# Mutating a nanobody against a bacterial HicB-like antitoxin

The nanobody covered a patch of strand, loop and helix on the HicB-like antitoxin, where exposed hydrophobic side chains lay near several aspartates. Every structure and binding effect here is a model's prediction, presumably a sensible guess but never a measurement.

Target: MANYIAVVHKASKTDFGVSFPDFPGCITAGQTVDEAKDLAQEALALHVKGMIEDGDEMPAPSKLEDIMADADYADVIAYLVVSIPDTKPRTVRINITVPEMTLKQIDAAAKKRGMSRSSFLVHLAQNAIHSDHSQPSA

Starting nanobody: QVQLVESGGGLVQVGGSLRLSCVVSGSFSRYSLMGWYRQAPGKRREMVADINFVGFTIYAGSVKGRFTISRDNAKKTSYLQMNNVKPEDTGVYYCRLKDRDSYWGQGTQVTVSS

This is the structural model for those sequences.
């Protein structure tokens, strides 16, 4: 189980807005706090499912005290702990053949970014996969 | 680097309509949140509307039913359609992109006159 913090704010007299600091696009709203809580669980589960299908890694959960100190969340009226199943992906070993000079270039680029050879290659492939969906990413 | 450019602000009569646009350049996550905020003279900046990448929206109660936020992911643009504007809608409107960090535009003035 991974636990993420949801923040609740009063969007209007009749609406409670919910957002997740660790998942910026994961938002929902309810007319009551109980409804907002239930919708927050559903929203996070759906958002995470989409990230897993895209091959994205889950962010590490932010600490509550860091969120409380963040000016972006100054108007929060409540914090919720929302749990999701642990989604650590299974790692599979593969073998590939690479031209020697290309491999040297790969290793140099990986080292410059503080990444292992494997992590660098996976990162590049994931970026290419995202580009096929016509979406820019950092 | 991420840059945001607002357009469409100006003078509008009470009960009229205005459309704001925000074009985002640079690289950002597809899971980003786009939004519009406003600040009236002497008041704190307040959220007007947020929209995520699948089109789910949240509105401030003061604009719900009158304003509509939308986004075009292909154009990296968010829009705020302001209908039936009121004097209290006067202020500087800022677009926001929330990725890991918040990115803000320079702001565009909207003035509602009778």
């Amino acid at each position: 189980m991974a636990n993420y913090i949801a923040v609740v704010h009063k969007a209007s007299k009749t609406d409670f807005g919910v957002s997740f600091p660790d998942f910026p696009g994961c938002i929902t709203a309810g007319q009551t706090v109980d409804e907002a809580k239930d919708l927050a669980q559903e929203a996070l589960a759906l958002h995470v499912k989409g990230m897993i299908e895209d091959g994205d890694e889950m962010p590490a959960p932010s600490k509550l005290e860091d969120i409380m100190a963040d000016a972006d969340y100054a108007d929060v009226i409540a914090y919720l702990v929302v749990s999701i199943p642990d989604t650590k992906p299974r790692t599979v070993r593969i073998n590939i053949t690479v031209p020697e000079m290309t491999l040297k270039q790969i290793d140099a680029a990986a080292k410059k970014r503080g990444m292992s050879r494997s992590s660098f290659l996976v990162h590049l492939a994931q970026n290419a996969i995202h580009s096929d969906h016509s979406q820019p990413s950092a | 680097q991420v840059q945001l450019v607002e357009s469409g602000g100006g003078l509008v009569q009470v009960g009229g309509s205005l459309r704001l646009s925000c074009v985002v350049s640079g690289s950002f996550s597809r899971y980003s949140l786009m939004g519009w905020y406003r600040q009236a003279p002497g008041k704190r900046r307040e959220m007007v509307a947020d929209i995520n990448f699948v089109g789910f929206t949240i509105y401030a109660g003061s604009v719900k039913g009158r304003f509509t936020i939308s986004r075009d992911n292909a154009k990296k643009t968010s829009y705020l359609q302001m209908n039936n504007v009121k004097p209290e809608d006067t202020g500087v409107y800022y677009c926001r992109l929330k990725d890991r960090d918040s990115y803000w535009g320079q702001g565009t003035q909207v003035t509602v006159s009778s």

Numbering is sequential along each chain, not an antibody scheme. Mutations were all in the nanobody, and each was compared with the best design so far, called the template.

## Trial 1: S29A

S29 in CDR1 had no steady contact with the target. Changing it to alanine ranked far lower, and the nanobody could no longer be placed with confidence. The contacts did not explain this, though the hydroxyl may have helped shape the loop.

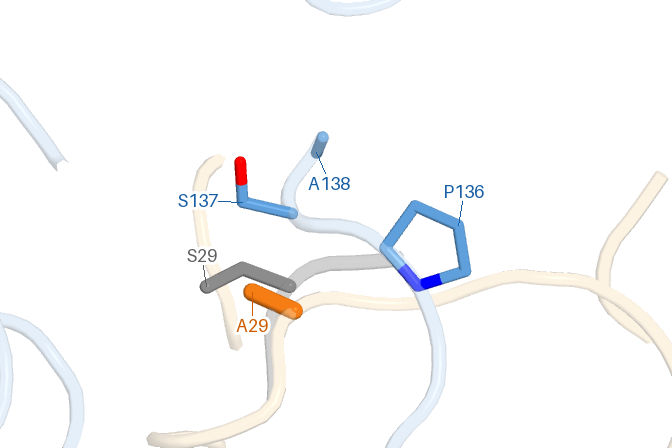
S29A with target P136, S137 and A138, showing the old side chain in gray, the new one in orange and target residues in blue. Only one of the repeated predictions is pictured each time, with dashes for its possible hydrogen bonds; the text follows the consensus of the predictions, so the two can differ.

## Trial 2: F56L

F56 in CDR2 rested against target I27 and T28. Leucine here was computed to be strongly unfavorable. No reliable binding mode emerged, perhaps because a smaller side chain could not cover this strand as the flat ring had.

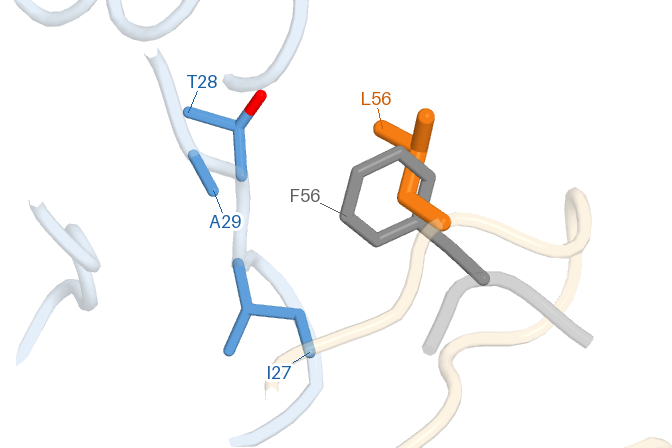
F56L with target I27, T28 and A29.

## Trial 3: L33I

L33 in CDR1 also leaned on target I27. With its isomer isoleucine, the modelled interface deteriorated sharply, leaving the pose uncertain. Isoleucine branches closer to the backbone, so shape probably mattered beyond hydrophobicity.

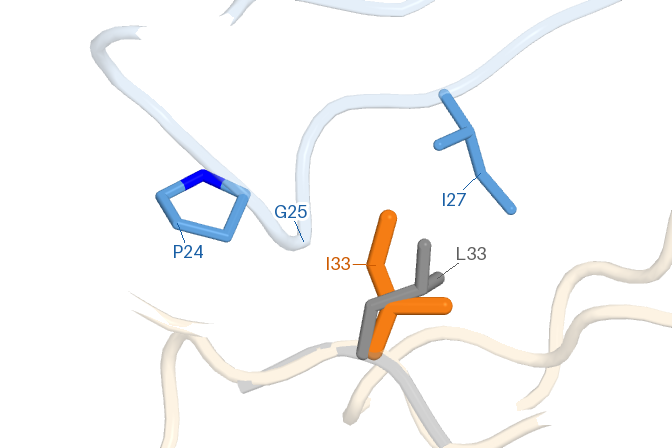
L33I laid onto the template's pose, with target P24, G25 and I27.

## Trial 4: K98Y

K98 in CDR3 lay against target P24 and formed a salt bridge with D72. Tyrosine lowered the predicted affinity.

Y98 still touched P24 and hydrogen-bonded to the target's P21 backbone, but the pose shifted. Both nanobody residue 98 and R96 lost their salt bridges to D72, and framework G61 lost its backbone hydrogen bond to target A11. The rigid ring may have been hard to accommodate.

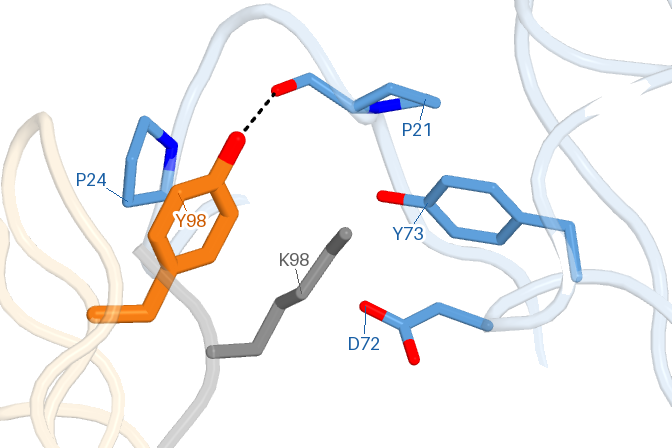
K98Y with target P21, P24, D72 and Y73.

## Trial 5: I58L

I58 in CDR2 contacted target I27, T28 and A29. The swap to leucine ranked higher and became the template.

The nanobody repositioned, with L58 against target H9 and I27 and framework K64 against target D15. It gave up the F53 contact with target H47, the G61 bond to A11 and the K98 salt bridge to D72. Leucine's shape presumably allowed a better overall fit despite those losses.

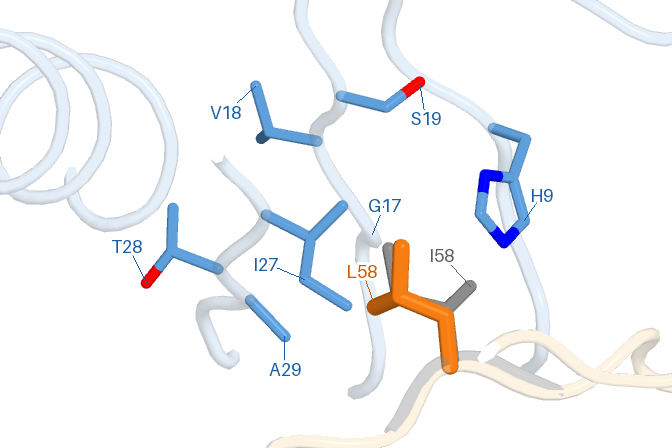
I58L with the old binder laid onto the new pose, near target H9, I27, T28 and A29.

## Trial 6: S32E

S32 in CDR1 only grazed target G25. Glutamate was predicted to be harmless but no help, so it was not kept. E32 remained just as peripheral, while nanobody Y31 picked up contact with target G50. There was probably room for the charge but no partner for it.

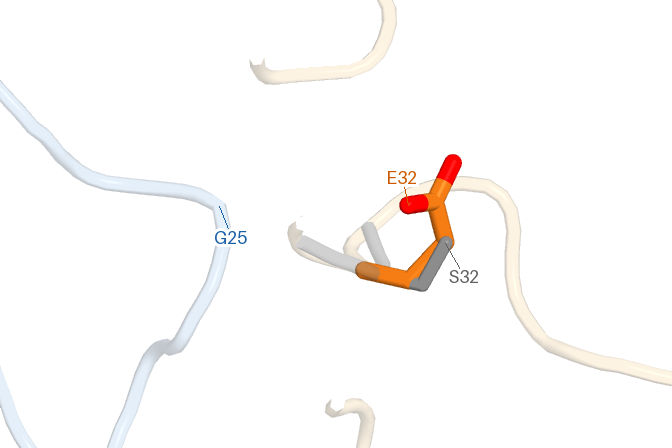
S32E with target G25.

## Trial 7: K98R

In the I58L template, K98 touched target P24 but no longer paired with D72. Arginine improved the modelled interface and was carried forward.

R98 stayed against P24 and added a hydrogen bond to target Y73. Nanobody Y31 gained contact with target G50 and lost its backbone bond to G25. A long, flexible polar side chain seemed to suit this loop, though the new bond was not necessarily the cause of the gain.

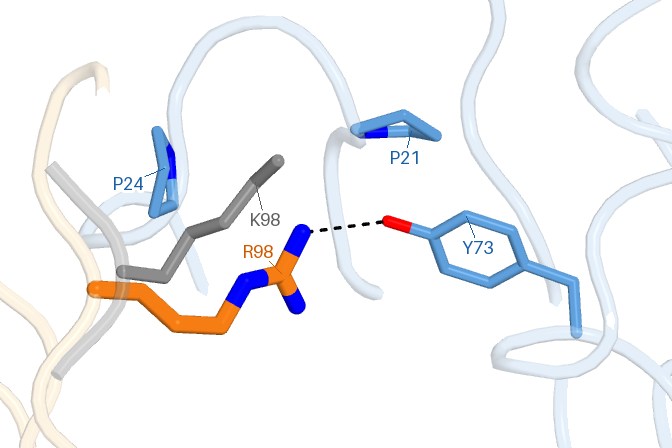
K98R with target P21, P24 and Y73.

## Trial 8: L58R

L58 now rested on target I27. Predicted affinity was much lower with arginine in its place.

R58 still reached I27, but the pose moved and nanobody K64 no longer packed against target D15, although Y31 regained its backbone bond to G25. A long, charged side chain was probably a poor match for this hydrophobic spot.

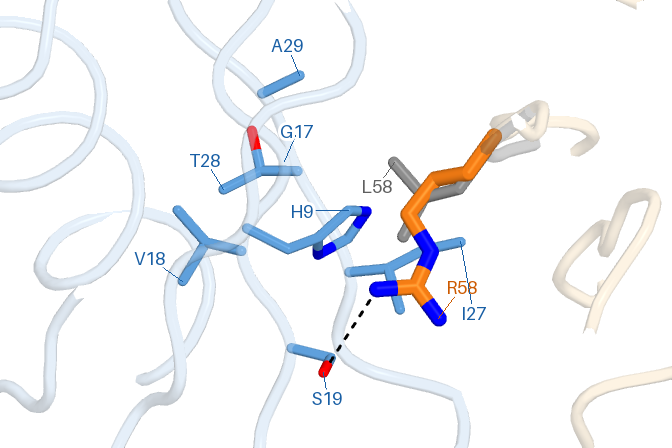
L58R with target H9, I27, T28 and A29.

## Trial 9: R100E

R100 in CDR3 hydrogen-bonded to the backbone of target E57. Reversing its charge was predicted to be harmful.

E100 found no steady partner. Elsewhere, nanobody Y31 gained hydrogen bonds to the target backbone at G25 and M51, and L58 touched target H9. Glutamate cannot donate a hydrogen bond as arginine does, and this acidic stretch may also have repelled it.

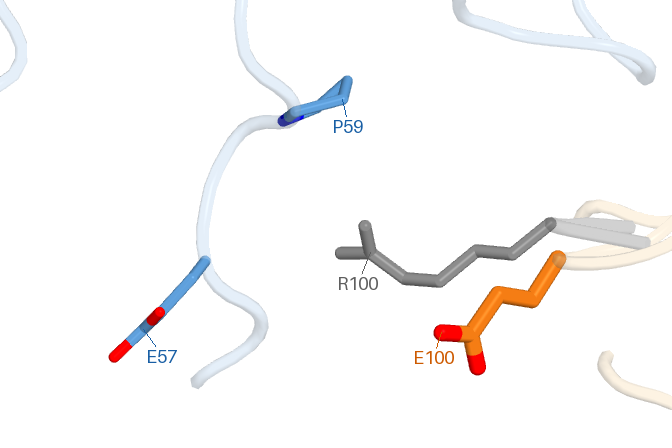
R100E with target E57 and P59.

## Trial 10: Y31R

Y31 in CDR1 lay along a target helix, touching H47, G50, M51 and D54 and hydrogen-bonding to D54 and the G50 backbone. The arginine variant ranked lower.

R31 made salt bridges to target D54 and D56 and a backbone bond to G25. It kept its packing with H47, M51 and D54 but lost G50. Exposed charge pairs apparently could not replace the fit of the ring and its hydroxyl.

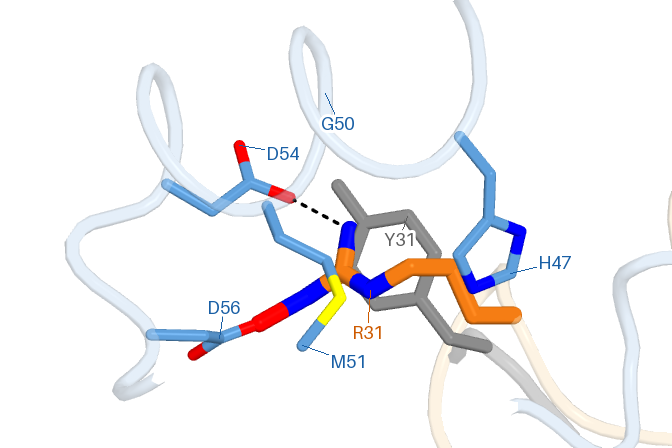
Y31R with target H47, G50, M51, D54 and D56.

## Trial 11: V54E

Nanobody V54, in CDR2, made no lasting contact with the target. Glutamate there was computed to be favorable and joined the template.

The new side chain had no steady contact either. Nanobody Y31 gained bonds to the target backbone at G25 and M51, while framework E46 came close to the like-charged target D75. Those Y31 bonds had also appeared with R100E, so the contacts left the gain unexplained.

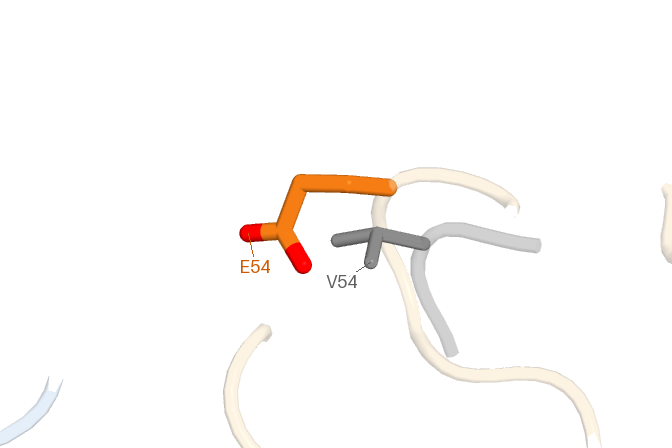
V54E, with no target residue close enough to be drawn.

## Trial 12: L58T

Threonine replaced L58, which still sat against target I27. The modelled interface deteriorated badly. T58 kept touching I27, but being shorter and more polar, it probably buried that side chain less well.

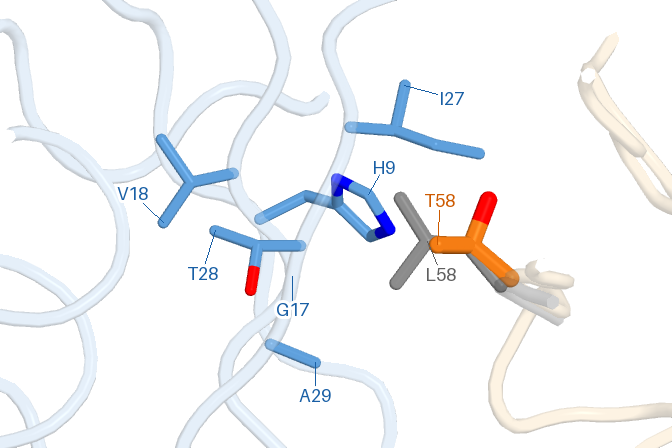
L58T with target H9, I27, T28 and A29.

## Trial 13: N52F

N52 in CDR2 hydrogen-bonded to the backbone of target G25 and nestled against G25 and I27. Phenylalanine was predicted to be very harmful, and no trustworthy pose remained. The ring could not make that hydrogen bond and was probably too bulky so near the target backbone.

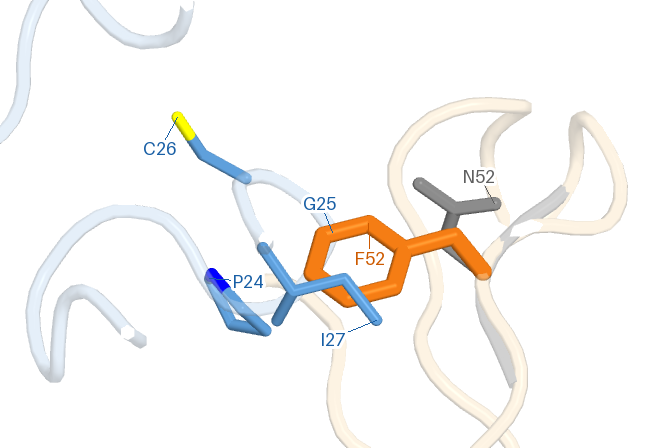
N52F laid onto the template's pose, with target P24, G25, C26 and I27.

## Trial 14: R98Q

R98 lay against target P24, with hydrogen bonds to Y73 and, by now, the P21 backbone. Glutamine left the predicted affinity about the same, and the template retained arginine.

Q98 kept only the P24 contact. That suggested the charge and hydrogen bonds were dispensable here, and that a flexible side chain fitting against the proline mattered more.

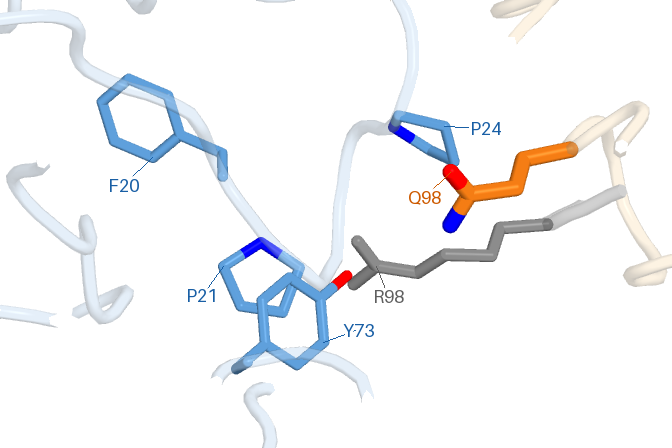
R98Q with target F20, P21, P24 and Y73.

## Trial 15: L58S

Serine took the place of L58, a packing partner of target I27. This ranked far below the template. S58 hydrogen-bonded to target H9 but lost I27, and the polar contact was presumably a poor trade for hydrophobic packing.

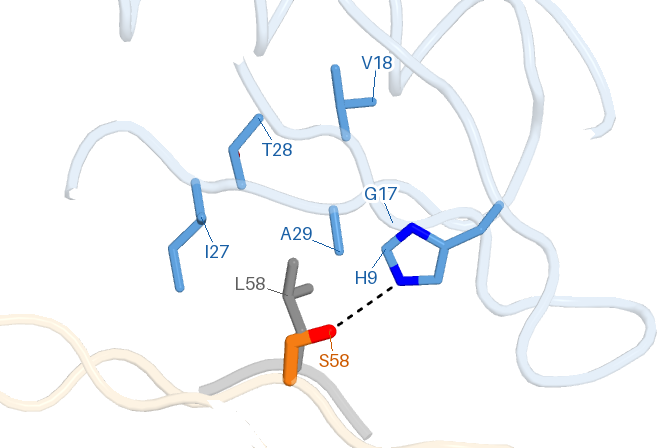
L58S with target H9, I27, T28 and A29.

## Trial 16: Y31L

Y31 covered target H47, G50, M51 and D54, hydrogen-bonding to D54 and to the backbone at G25, G50 and M51. With leucine, predicted affinity fell steeply.

L31 retained only the G25 bond and the contacts with H47 and M51, and neighboring R30 lost its salt bridge to target D54. Leucine probably lacked the reach and polar tip needed to engage the whole patch.

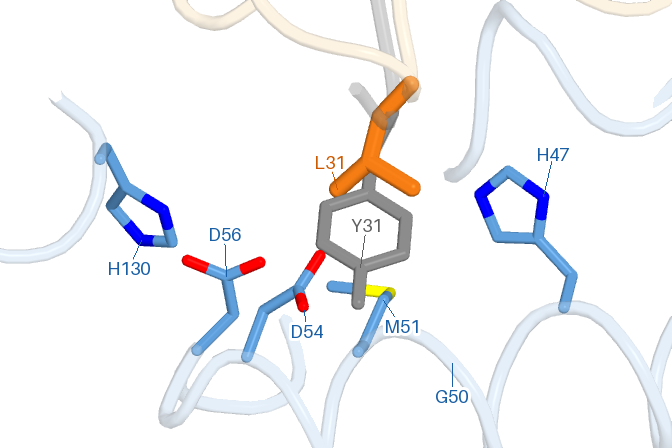
Y31L with target H47, G50, M51, D54, D56 and H130.

## The resulting design

The best design carried V54E + I58L + K98R. It ranked far higher than the start, and its interface was predicted with confidence.

Final nanobody: QVQLVESGGGLVQVGGSLRLSCVVSGSFSRYSLMGWYRQAPGKRREMVADINFEGFTLYAGSVKGRFTISRDNAKKTSYLQMNNVKPEDTGVYYCRLRDRDSYWGQGTQVTVSS

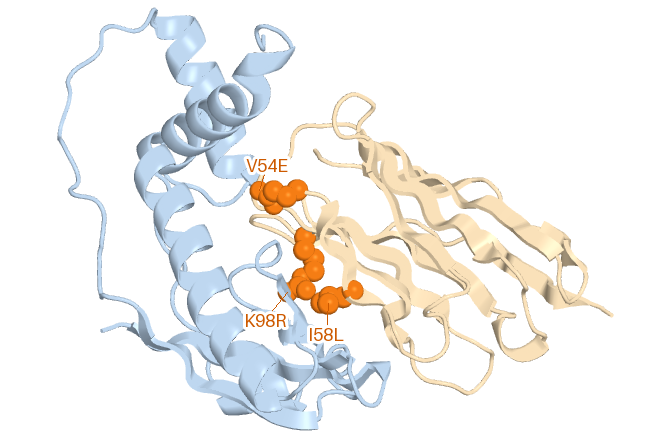
The final complex, with the target in pale blue, the nanobody in pale orange and the changed side chains as orange spheres.

## What this target wants from a binder

The predictions favored well-shaped hydrophobic packing around target I27, supplied by nanobody L33, F56 and L58. Even conservative swaps were costly at 33 and 56. At 58, leucine beat isoleucine, and polar or charged replacements ranked far lower. Beside this cluster, the small, polar N52 suited the target's G25 backbone much better than a bulky ring.

On the helix from target H47 to D54, the models preferred tyrosine at nanobody 31, combining broad packing with hydrogen bonds. Against target P24, they favored arginine or glutamine at 98, while tyrosine ranked below lysine.

Basic nanobody residues met the surrounding aspartates: R30 paired with target D54, R45 and R96 with D72, and K64 with D15, though none of these was mutated. Glutamate was predicted to be unfavorable at 100, near the target's acidic loop, but harmless at 32 and helpful at 54, both largely clear of the target. Lacking a contact did not make a position free to change, however, as the predictions strongly favored serine over alanine at 29.